# Editing a helical minibinder against CsgD

The surface covered by this binder was a patch of helices and loops toward the C-terminal end of CsgD, a transcriptional regulator from Enterobacterales. A valine and a phenylalanine gave the patch a nonpolar centre, with polar and basic side chains around it. All structures and binding outcomes here were computed, not measured.

Target sequence: MRTNKNPSEPRFLFLITKPSLQSTLLLQALKKRFYNEVTLKHCDVIDSSTIEDGDLLLFDMMSLEEQTSRQWCQDLQHCQKKFKTLLFNIPPHYHHRDIVEWPMISGIFHTETGEENLIEGIRTVSRGEKFFPKSINDYLTQQLNLSHPQWNETVDLTHREKQILSKLRQGASNIEIAHLLFISENTVKTHIYNLFKKLSVKNRTQAVFWANKYLR

Starting binder sequence: SEEYRRLYEQIREFGRQLDEEDRRDFLILARLARQDAESFAEFASIIAEFRPFFAERARRRRQ

Modelled complex:
Amino acid sequence: MRTNKNPSEPRFLFLITKPSLQSTLLLQALKKRFYNEVTLKHCDVIDSSTIEDGDLLLFDMMSLEEQTSRQWCQDLQHCQKKFKTLLFNIPPHYHHRDIVEWPMISGIFHTETGEENLIEGIRTVSRGEKFFPKSINDYLTQQLNLSHPQWNETVDLTHREKQILSKLRQGASNIEIAHLLFISENTVKTHIYNLFKKLSVKNRTQAVFWANKYLR
Amino acid sequence: SEEYRRLYEQIREFGRQLDEEDRRDFLILARLARQDAESFAEFASIIAEFRPFFAERARRRRQ
Repeated sequence: MRTNKNPSEPRFLFLITKPSLQSTLLLQALKKRFYNEVTLKHCDVIDSSTIEDGDLLLFDMMSLEEQTSRQWCQDLQHCQKKFKTLLFNIPPHYHHRDIVEWPMISGIFHTETGEENLIEGIRTVSRGEKFFPKSINDYLTQQLNLSHPQWNETVDLTHREKQILSKLRQGASNIEIAHLLFISENTVKTHIYNLFKKLSVKNRTQAVFWANKYLR
Repeated sequence: SEEYRRLYEQIREFGRQLDEEDRRDFLILARLARQDAESFAEFASIIAEFRPFFAERARRRRQ
């Protein structure tokens, strides 16, 4: 029977990896630094049935093969407990979607993360905060902006605004637009600025993507 | 630069699955995303958002 002697800390910390000298040393370091029970689970034994509310699952991504990772994600997706997932040894070529789709993802650590930073990150997650690298935080922020349309989809565009947006969609530069419309480049910049405000977009990329979605 | 090179290969390979008009639109968006993004992570994120939209449009046009 597992008991949580300090309710402000996680009940169990599961180190999910392949047994090795390196993982044994990490397990020992974690046991020294945390009040909660710290247990090694073999990453190839996919079983969430022992997970309870408040548990932390620390996955060694260098030990997990792609298929095993998918099986873990599927198994955890059906787990109804309030656990938290942390991934470490993330390789340098990020697959942001694959990493952020882990159920209850709360911490992400690159291969170069030192032991002290890993321990501090685990404590941060235990307190209810997320511990993500800047690149992941940037990705999640971008996804929220794109999946929650802040863009003004119902805007009525003038003929001139449609002309400019159509040329932007075709990849025209401000100079090319100015030439085609017989106006100055500064006038084009002003029209584009006002157009972006009207559409509620931040830049050319968003304006062109807006046009791809809504202007036909 | 190796991560950019790999992503550009993926962009080109995906573009080949699109008809000429959608390929042109997608590649223009990819170029703009590269210019507007401040990091590889931001660039990759923008491409990941564009791909499902174009994939769905391509699927509908084949039907």

On the binder's second helix, L29 and L32 lay against target V208, D36 hydrogen-bonded to target T205, and D25 formed a salt bridge with target R169. On its third helix, E49, F50 and F53 gathered around target F209. Each mutant was made from the best design so far, called the incumbent, and compared with it. All edits were to the binder, and residues numbered above 63 belong to the target.

## E42Q

The outcome of E42Q was a binder predicted to be looser than the starting design, which remained the incumbent. E42, on the third helix, had only grazed target Q142, yet replacing its carboxylate with a neutral amide left no reliable binding pose. So faint a contact did not explain the loss.

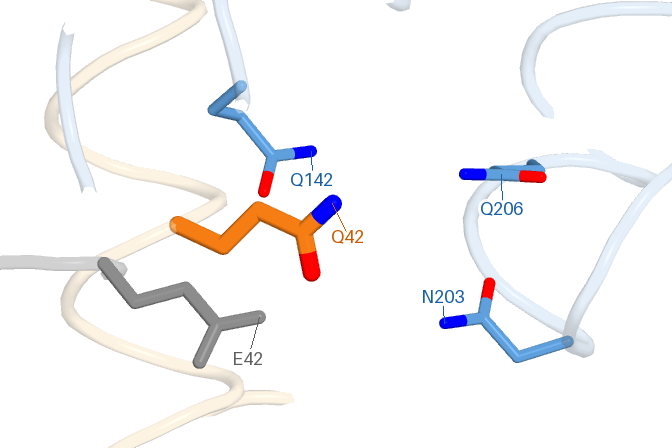
Binder edit E42Q is shown with the old side chain in gray, the new one in orange, and target Q142, N203 and Q206 in blue. The close-ups each come from a single predicted structure, whose polar contacts are dashed; a bond that most other predictions lack is treated as absent in the text.

## L32Y

The L32Y mutant was predicted to gain a great deal of affinity, and it became the incumbent. Leucine had rested against target R204, T205 and V208, with a backbone hydrogen bond to T205. Tyrosine kept all of these, reached G171 and hydrogen-bonded to the backbone of L168. The pose shifted, and binder E49 met target L144. The site apparently had room for a longer side chain with a polar tip.

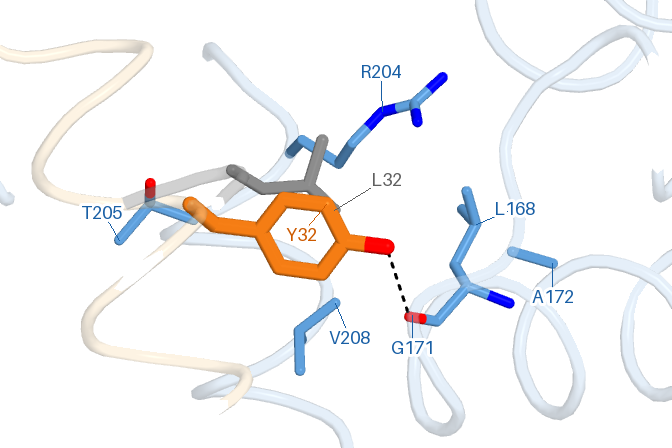
Binder edit L32Y is shown among target L168, G171, A172, R204, T205 and V208.

## I28M and E56A

Here I28M and E56A were examined together, and predicted binding was greatly diminished. Binder I28 had leaned on target Q170, whereas E56, on the third helix, had no lasting partner on the target. The mutant could not be placed with confidence. Flexible methionine may have fitted less well than branched isoleucine, but the two edits were not separated.

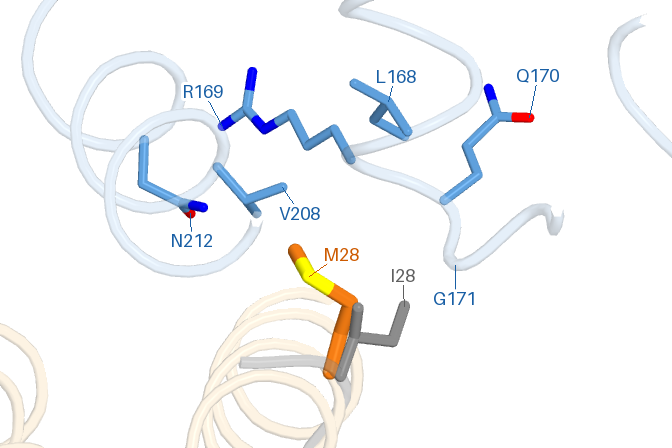
Binder edit I28M is shown near target R169, Q170 and G171.

## A33R and E49L

The mutant with A33R and E49L showed sharply reduced binding in the prediction and had no dependable pose. Binder A33 had hydrogen-bonded through its backbone to target T205. In the incumbent, E49 lay against target L144, H148 and F209 and hydrogen-bonded to H148. Arginine may have crowded the approach to T205, and a leucine side chain could not replace the hydrogen bond, so either edit might have been responsible.

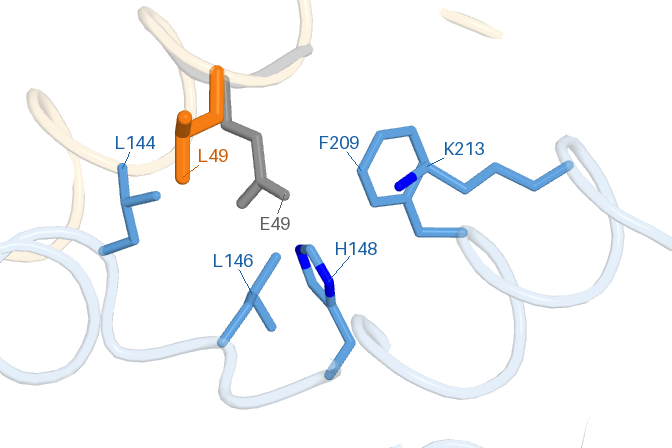
Binder edit E49L is shown with target L144, H148 and F209.

## L29R and Y32F

With L29R and Y32F, predicted binding weakened greatly, and no convincing complex emerged. Arginine put a charge where binder L29 had covered nonpolar target V208 and F209. Phenylalanine kept the ring of Y32 but lacked the hydroxyl needed to bond with the backbone of target L168. Both were plausible costs, though their shares were unknown.

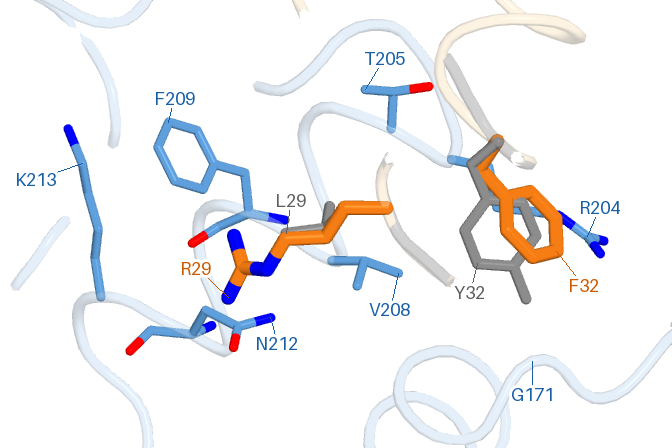
Binder edits L29R and Y32F are shown with target G171, T205, V208 and F209.

## E49K and F53K

The pair E49K and F53K gave a binder expected to be far looser than the incumbent. Both original residues had touched target F209, and F53 also lay along N212 and K213. The mutant had no trustworthy pose. Losing the aromatic ring probably cost packing, and two new positive charges near target K213 may have added repulsion.

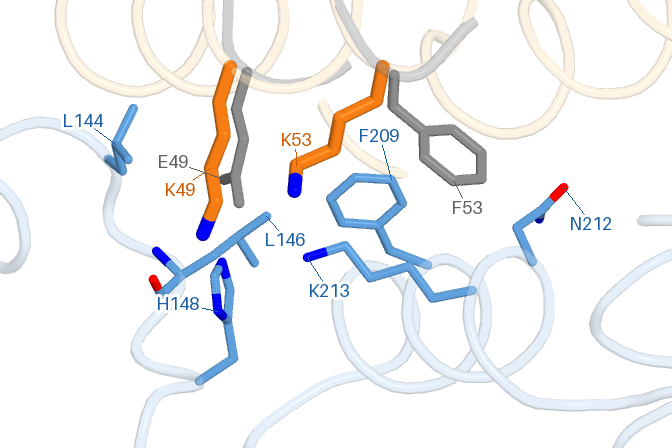
Binder edits E49K and F53K are shown with target H148, F209, N212 and K213.

## I28D and E49Y

The mutant carrying I28D and E49Y was predicted to lose much of its affinity, and its placement was uncertain. Aspartate offered less nonpolar surface than isoleucine had presented to target Q170, while tyrosine put a bulky ring where glutamate had fitted beside target L144, H148 and F209. Both replacements of I28 had now fared badly, but each had come with another edit.

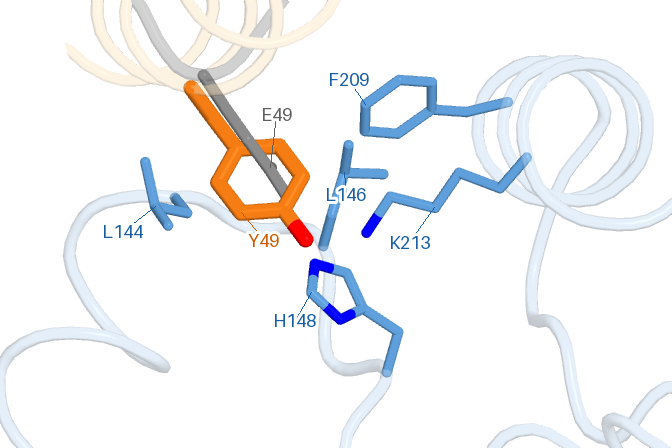
Binder edit E49Y is shown with target L144, L146, H148 and F209.

## E42Q on the L32Y background

Here E42Q was examined again, now alongside Y32, and modelled binding was severely diminished. Binder E42 had no persistent target contact in this incumbent, yet the mutant again lacked a reliable pose. The contacts offered no explanation. The negative charge might have stabilised the binder's own helices or attracted the target from a distance.

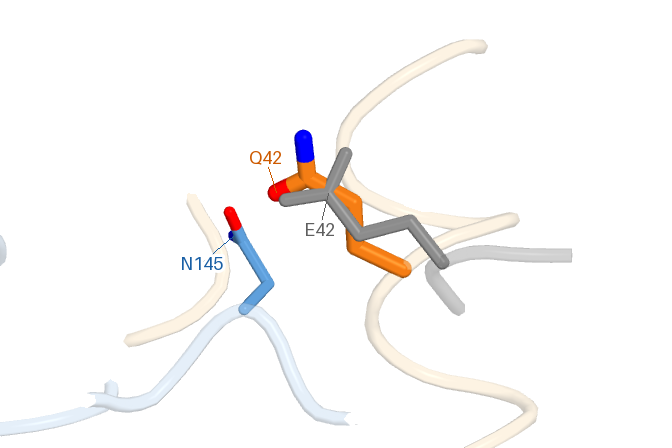
Binder edit E42Q is shown with target N145.

## E42S and E49N

The mutant with E42S and E49N showed reduced predicted binding, so the L32Y design stayed the incumbent. In a shifted pose, S42 brushed target L144, and N49 hydrogen-bonded to T141 in place of glutamate's contacts with L144, H148 and F209. Binder Y32 gained a bond to the backbone of target A172 and I46 met L144, but binder R57 lost its bond to N212. The new contacts apparently did not make up for what was lost.

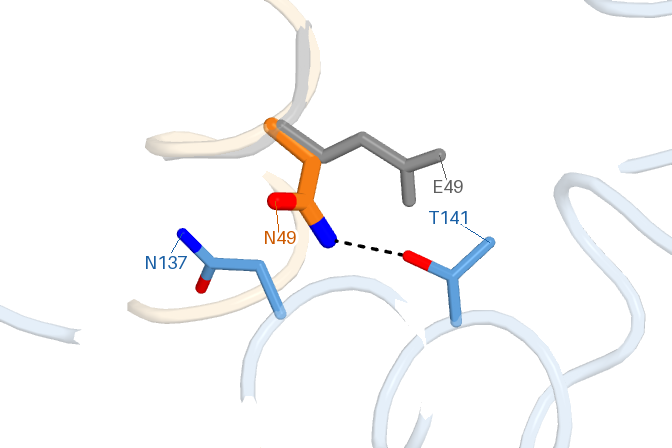
Binder edit E49N is shown with target N137 and T141.

## L29G and F53Y

With L29G and F53Y, computed binding fell steeply, leaving no credible pose. Glycine removed the side chain that had covered target V208 and F209, and it also tends to destabilise helices. Tyrosine added a hydroxyl to the ring beside target F209, N212 and K213. Glycine seemed the harsher change, but F53Y was never tested alone.

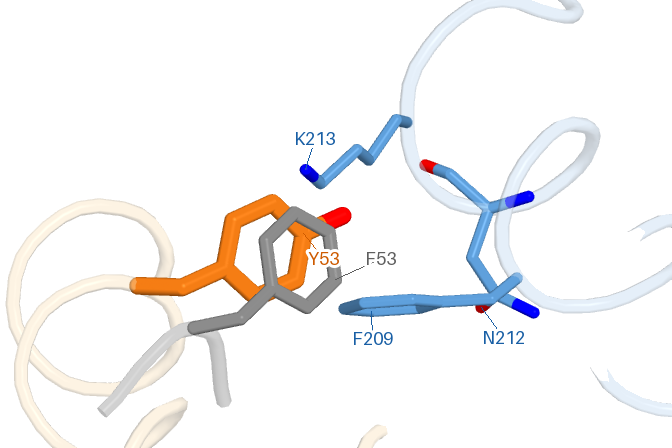
Binder edit F53Y is shown with target F209, N212 and K213.

## D25Q and E38G

The outcome of D25Q with E38G was a binder predicted to be tighter, and both edits joined L32Y in the incumbent. Binder D25, originally in a salt bridge, had by this stage only skimmed target R169 and N212. The longer, neutral glutamine hydrogen-bonded to the backbone of R169 and both packed against and bonded to N212. As the pose shifted, binder R57 gained a bond to the N212 backbone and no longer sat close to the like-charged R169.

Position 38, in a loop, made no steady contact before or after. The contacts therefore pointed toward Q25, although glycine could have helped by easing the loop's turn.

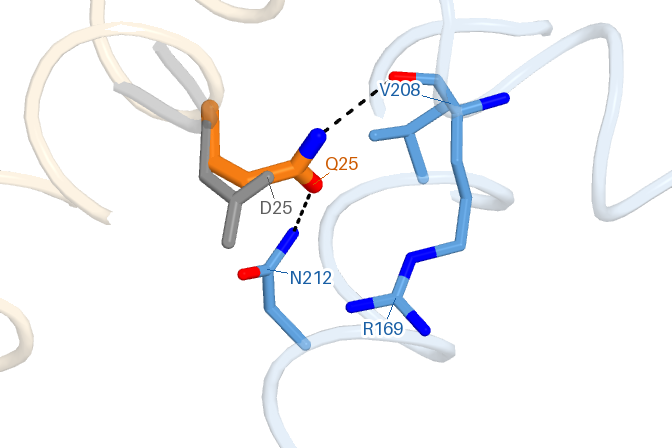
Binder edit D25Q is shown with target R169, V208 and N212.

## E49R and F53K

The mutant combining E49R and F53K was predicted to lose affinity heavily and could not be positioned reliably. Binder E49 and F53 had both rested on target F209, with F53 also reaching N212 and K213. The result echoed the double lysine mutant, but because both contained F53K, neither showed whether a positive charge at position 49 was harmful in itself.

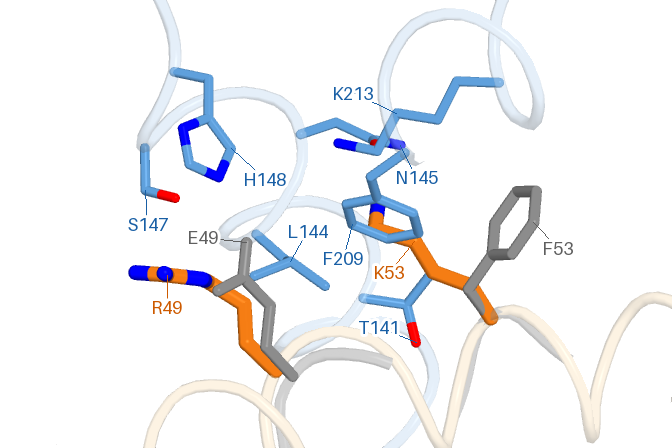
Binder edits E49R and F53K are shown with target L144, H148, F209 and K213.

## D36A

Here D36A was examined alone, and it greatly diminished predicted binding. The aspartate had nestled against target N203 and hydrogen-bonded to both the backbone and the side chain of T205. Alanine's methyl group could make neither bond, and no well-defined pose remained. This suggested that D36 was a polar anchor for the second helix.

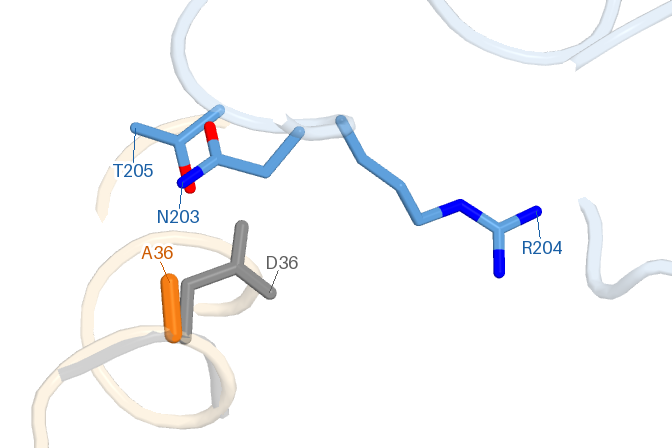
Binder edit D36A is shown with target N203, R204 and T205.

## I46L and E49Q

The mutant with I46L and E49Q showed improved predicted binding, and both third-helix edits were carried forward. Position 46 exchanged a glancing contact with target T205 for one with L144. Position 49 gave up its packing against target F209 and hydrogen-bonded to the backbone of L146. Unlike a carboxylate, an amide can donate a hydrogen bond as well as accept one, which may have suited this target loop. The shorter asparagine had bonded elsewhere, though with a different companion edit. Neither L46 nor Q49 could be credited alone.

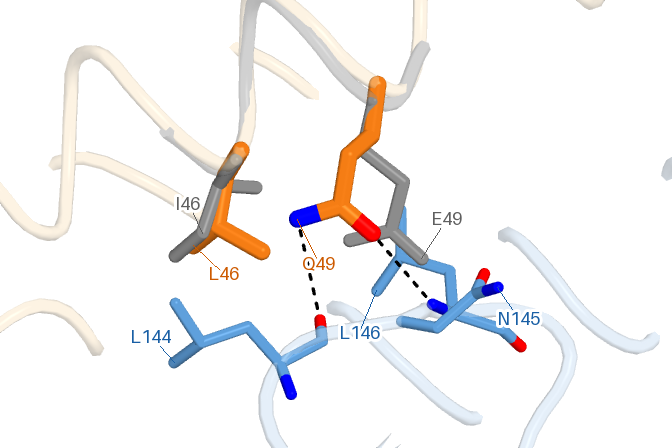
Binder edits I46L and E49Q are shown with target L144, N145 and L146.

## F50L

With F50L, predicted binding held about steady, and the incumbent kept F50. Phenylalanine had touched target L146, T205 and F209, and leucine retained L146 and F209. Meanwhile binder Y32 gained packing against target L168, as did Q49 against L146. A smaller hydrophobic side chain seemed sufficient, perhaps because those gains offset the lost contact.

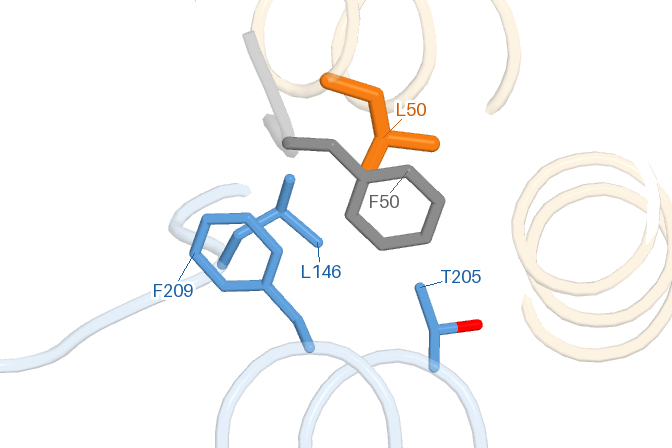
Binder edit F50L is shown with target L146, T205 and F209.

## R24K and L29I

The pair R24K and L29I gave a binder expected to be looser than the incumbent. Lysine lost the faint contact that R24 had made with target Q170. Isoleucine still covered target V208 and F209 but no longer reached T205. Branching closer to the backbone may have fitted this spot less well, although a cost from R24K could not be excluded.

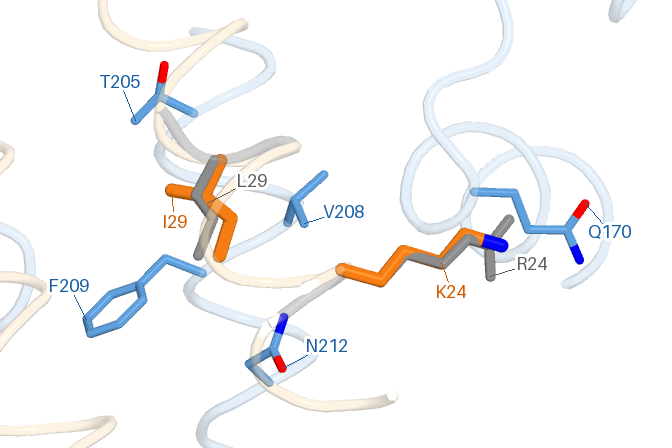
Binder edits R24K and L29I are shown with target Q170, T205, V208 and F209.

## R31V and F53N

The mutant with R31V and F53N was predicted to suffer a large loss of affinity, and its pose was unresolved. Binder R31 had hydrogen-bonded to the backbone of target G171, a bond that valine's side chain could not offer. Small, polar asparagine was unlikely to cover target F209, N212 and K213 as F53 had. Either loss could have mattered.

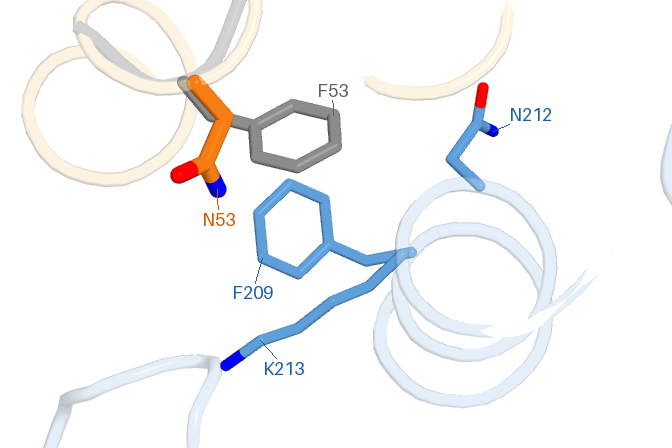
Binder edit F53N is shown with target F209, N212 and K213.

## F50R

Here F50R was examined, and computed binding was drastically diminished, with no secure placement on the target. Binder F50 had sat among target L146, T205 and F209. Since leucine had been tolerated, the likely problem was burying a long, charged side chain in largely nonpolar surroundings, more than losing the ring.

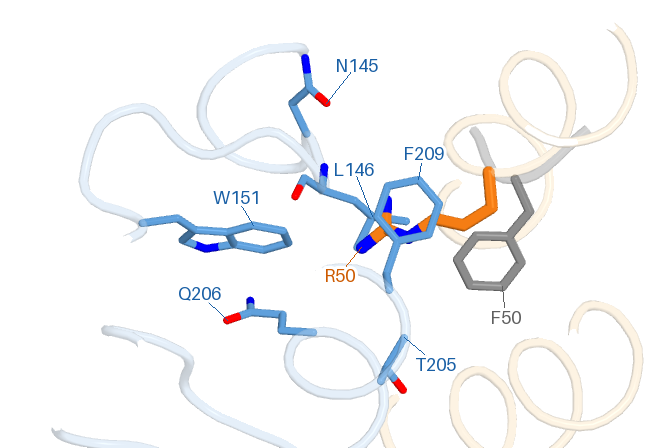
Binder edit F50R is shown with target L146, W151, T205 and F209.

## The design with D25Q, L32Y, E38G, I46L and E49Q

The best design overall carried these five edits. It was predicted to bind far better than the start, and its interface was modelled with confidence.

Final binder sequence: SEEYRRLYEQIREFGRQLDEEDRRQFLILARYARQDAGSFAEFASLIAQFRPFFAERARRRRQ

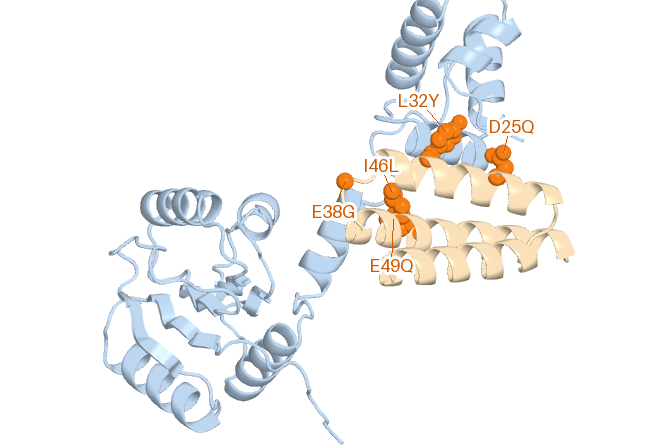
The whole final complex is shown with the target in pale blue, the binder in pale orange and the side chains that differ from the start as orange spheres.

## What CsgD wanted from a binder

The predictions favored hydrophobic cover over target V208 and F209: leucine at binder position 29, phenylalanine or leucine at 50, and phenylalanine at 53. Around that centre they favored hydrogen bonds, many to the target's backbone. Single edits gave the clearest support to tyrosine at 32, reaching target L168, and aspartate at 36, holding target T205. Glutamines at 25 and 49 were favored as members of pairs, while I28, R31 and R57 completed the rim.

The predictions disfavored arginine at 50, alanine at 36 and removal of the glutamate at 42, despite its lack of steady contact. On the weaker evidence of paired edits, they also argued against replacing I28 or L29, and against putting charged or more polar side chains in place of F53.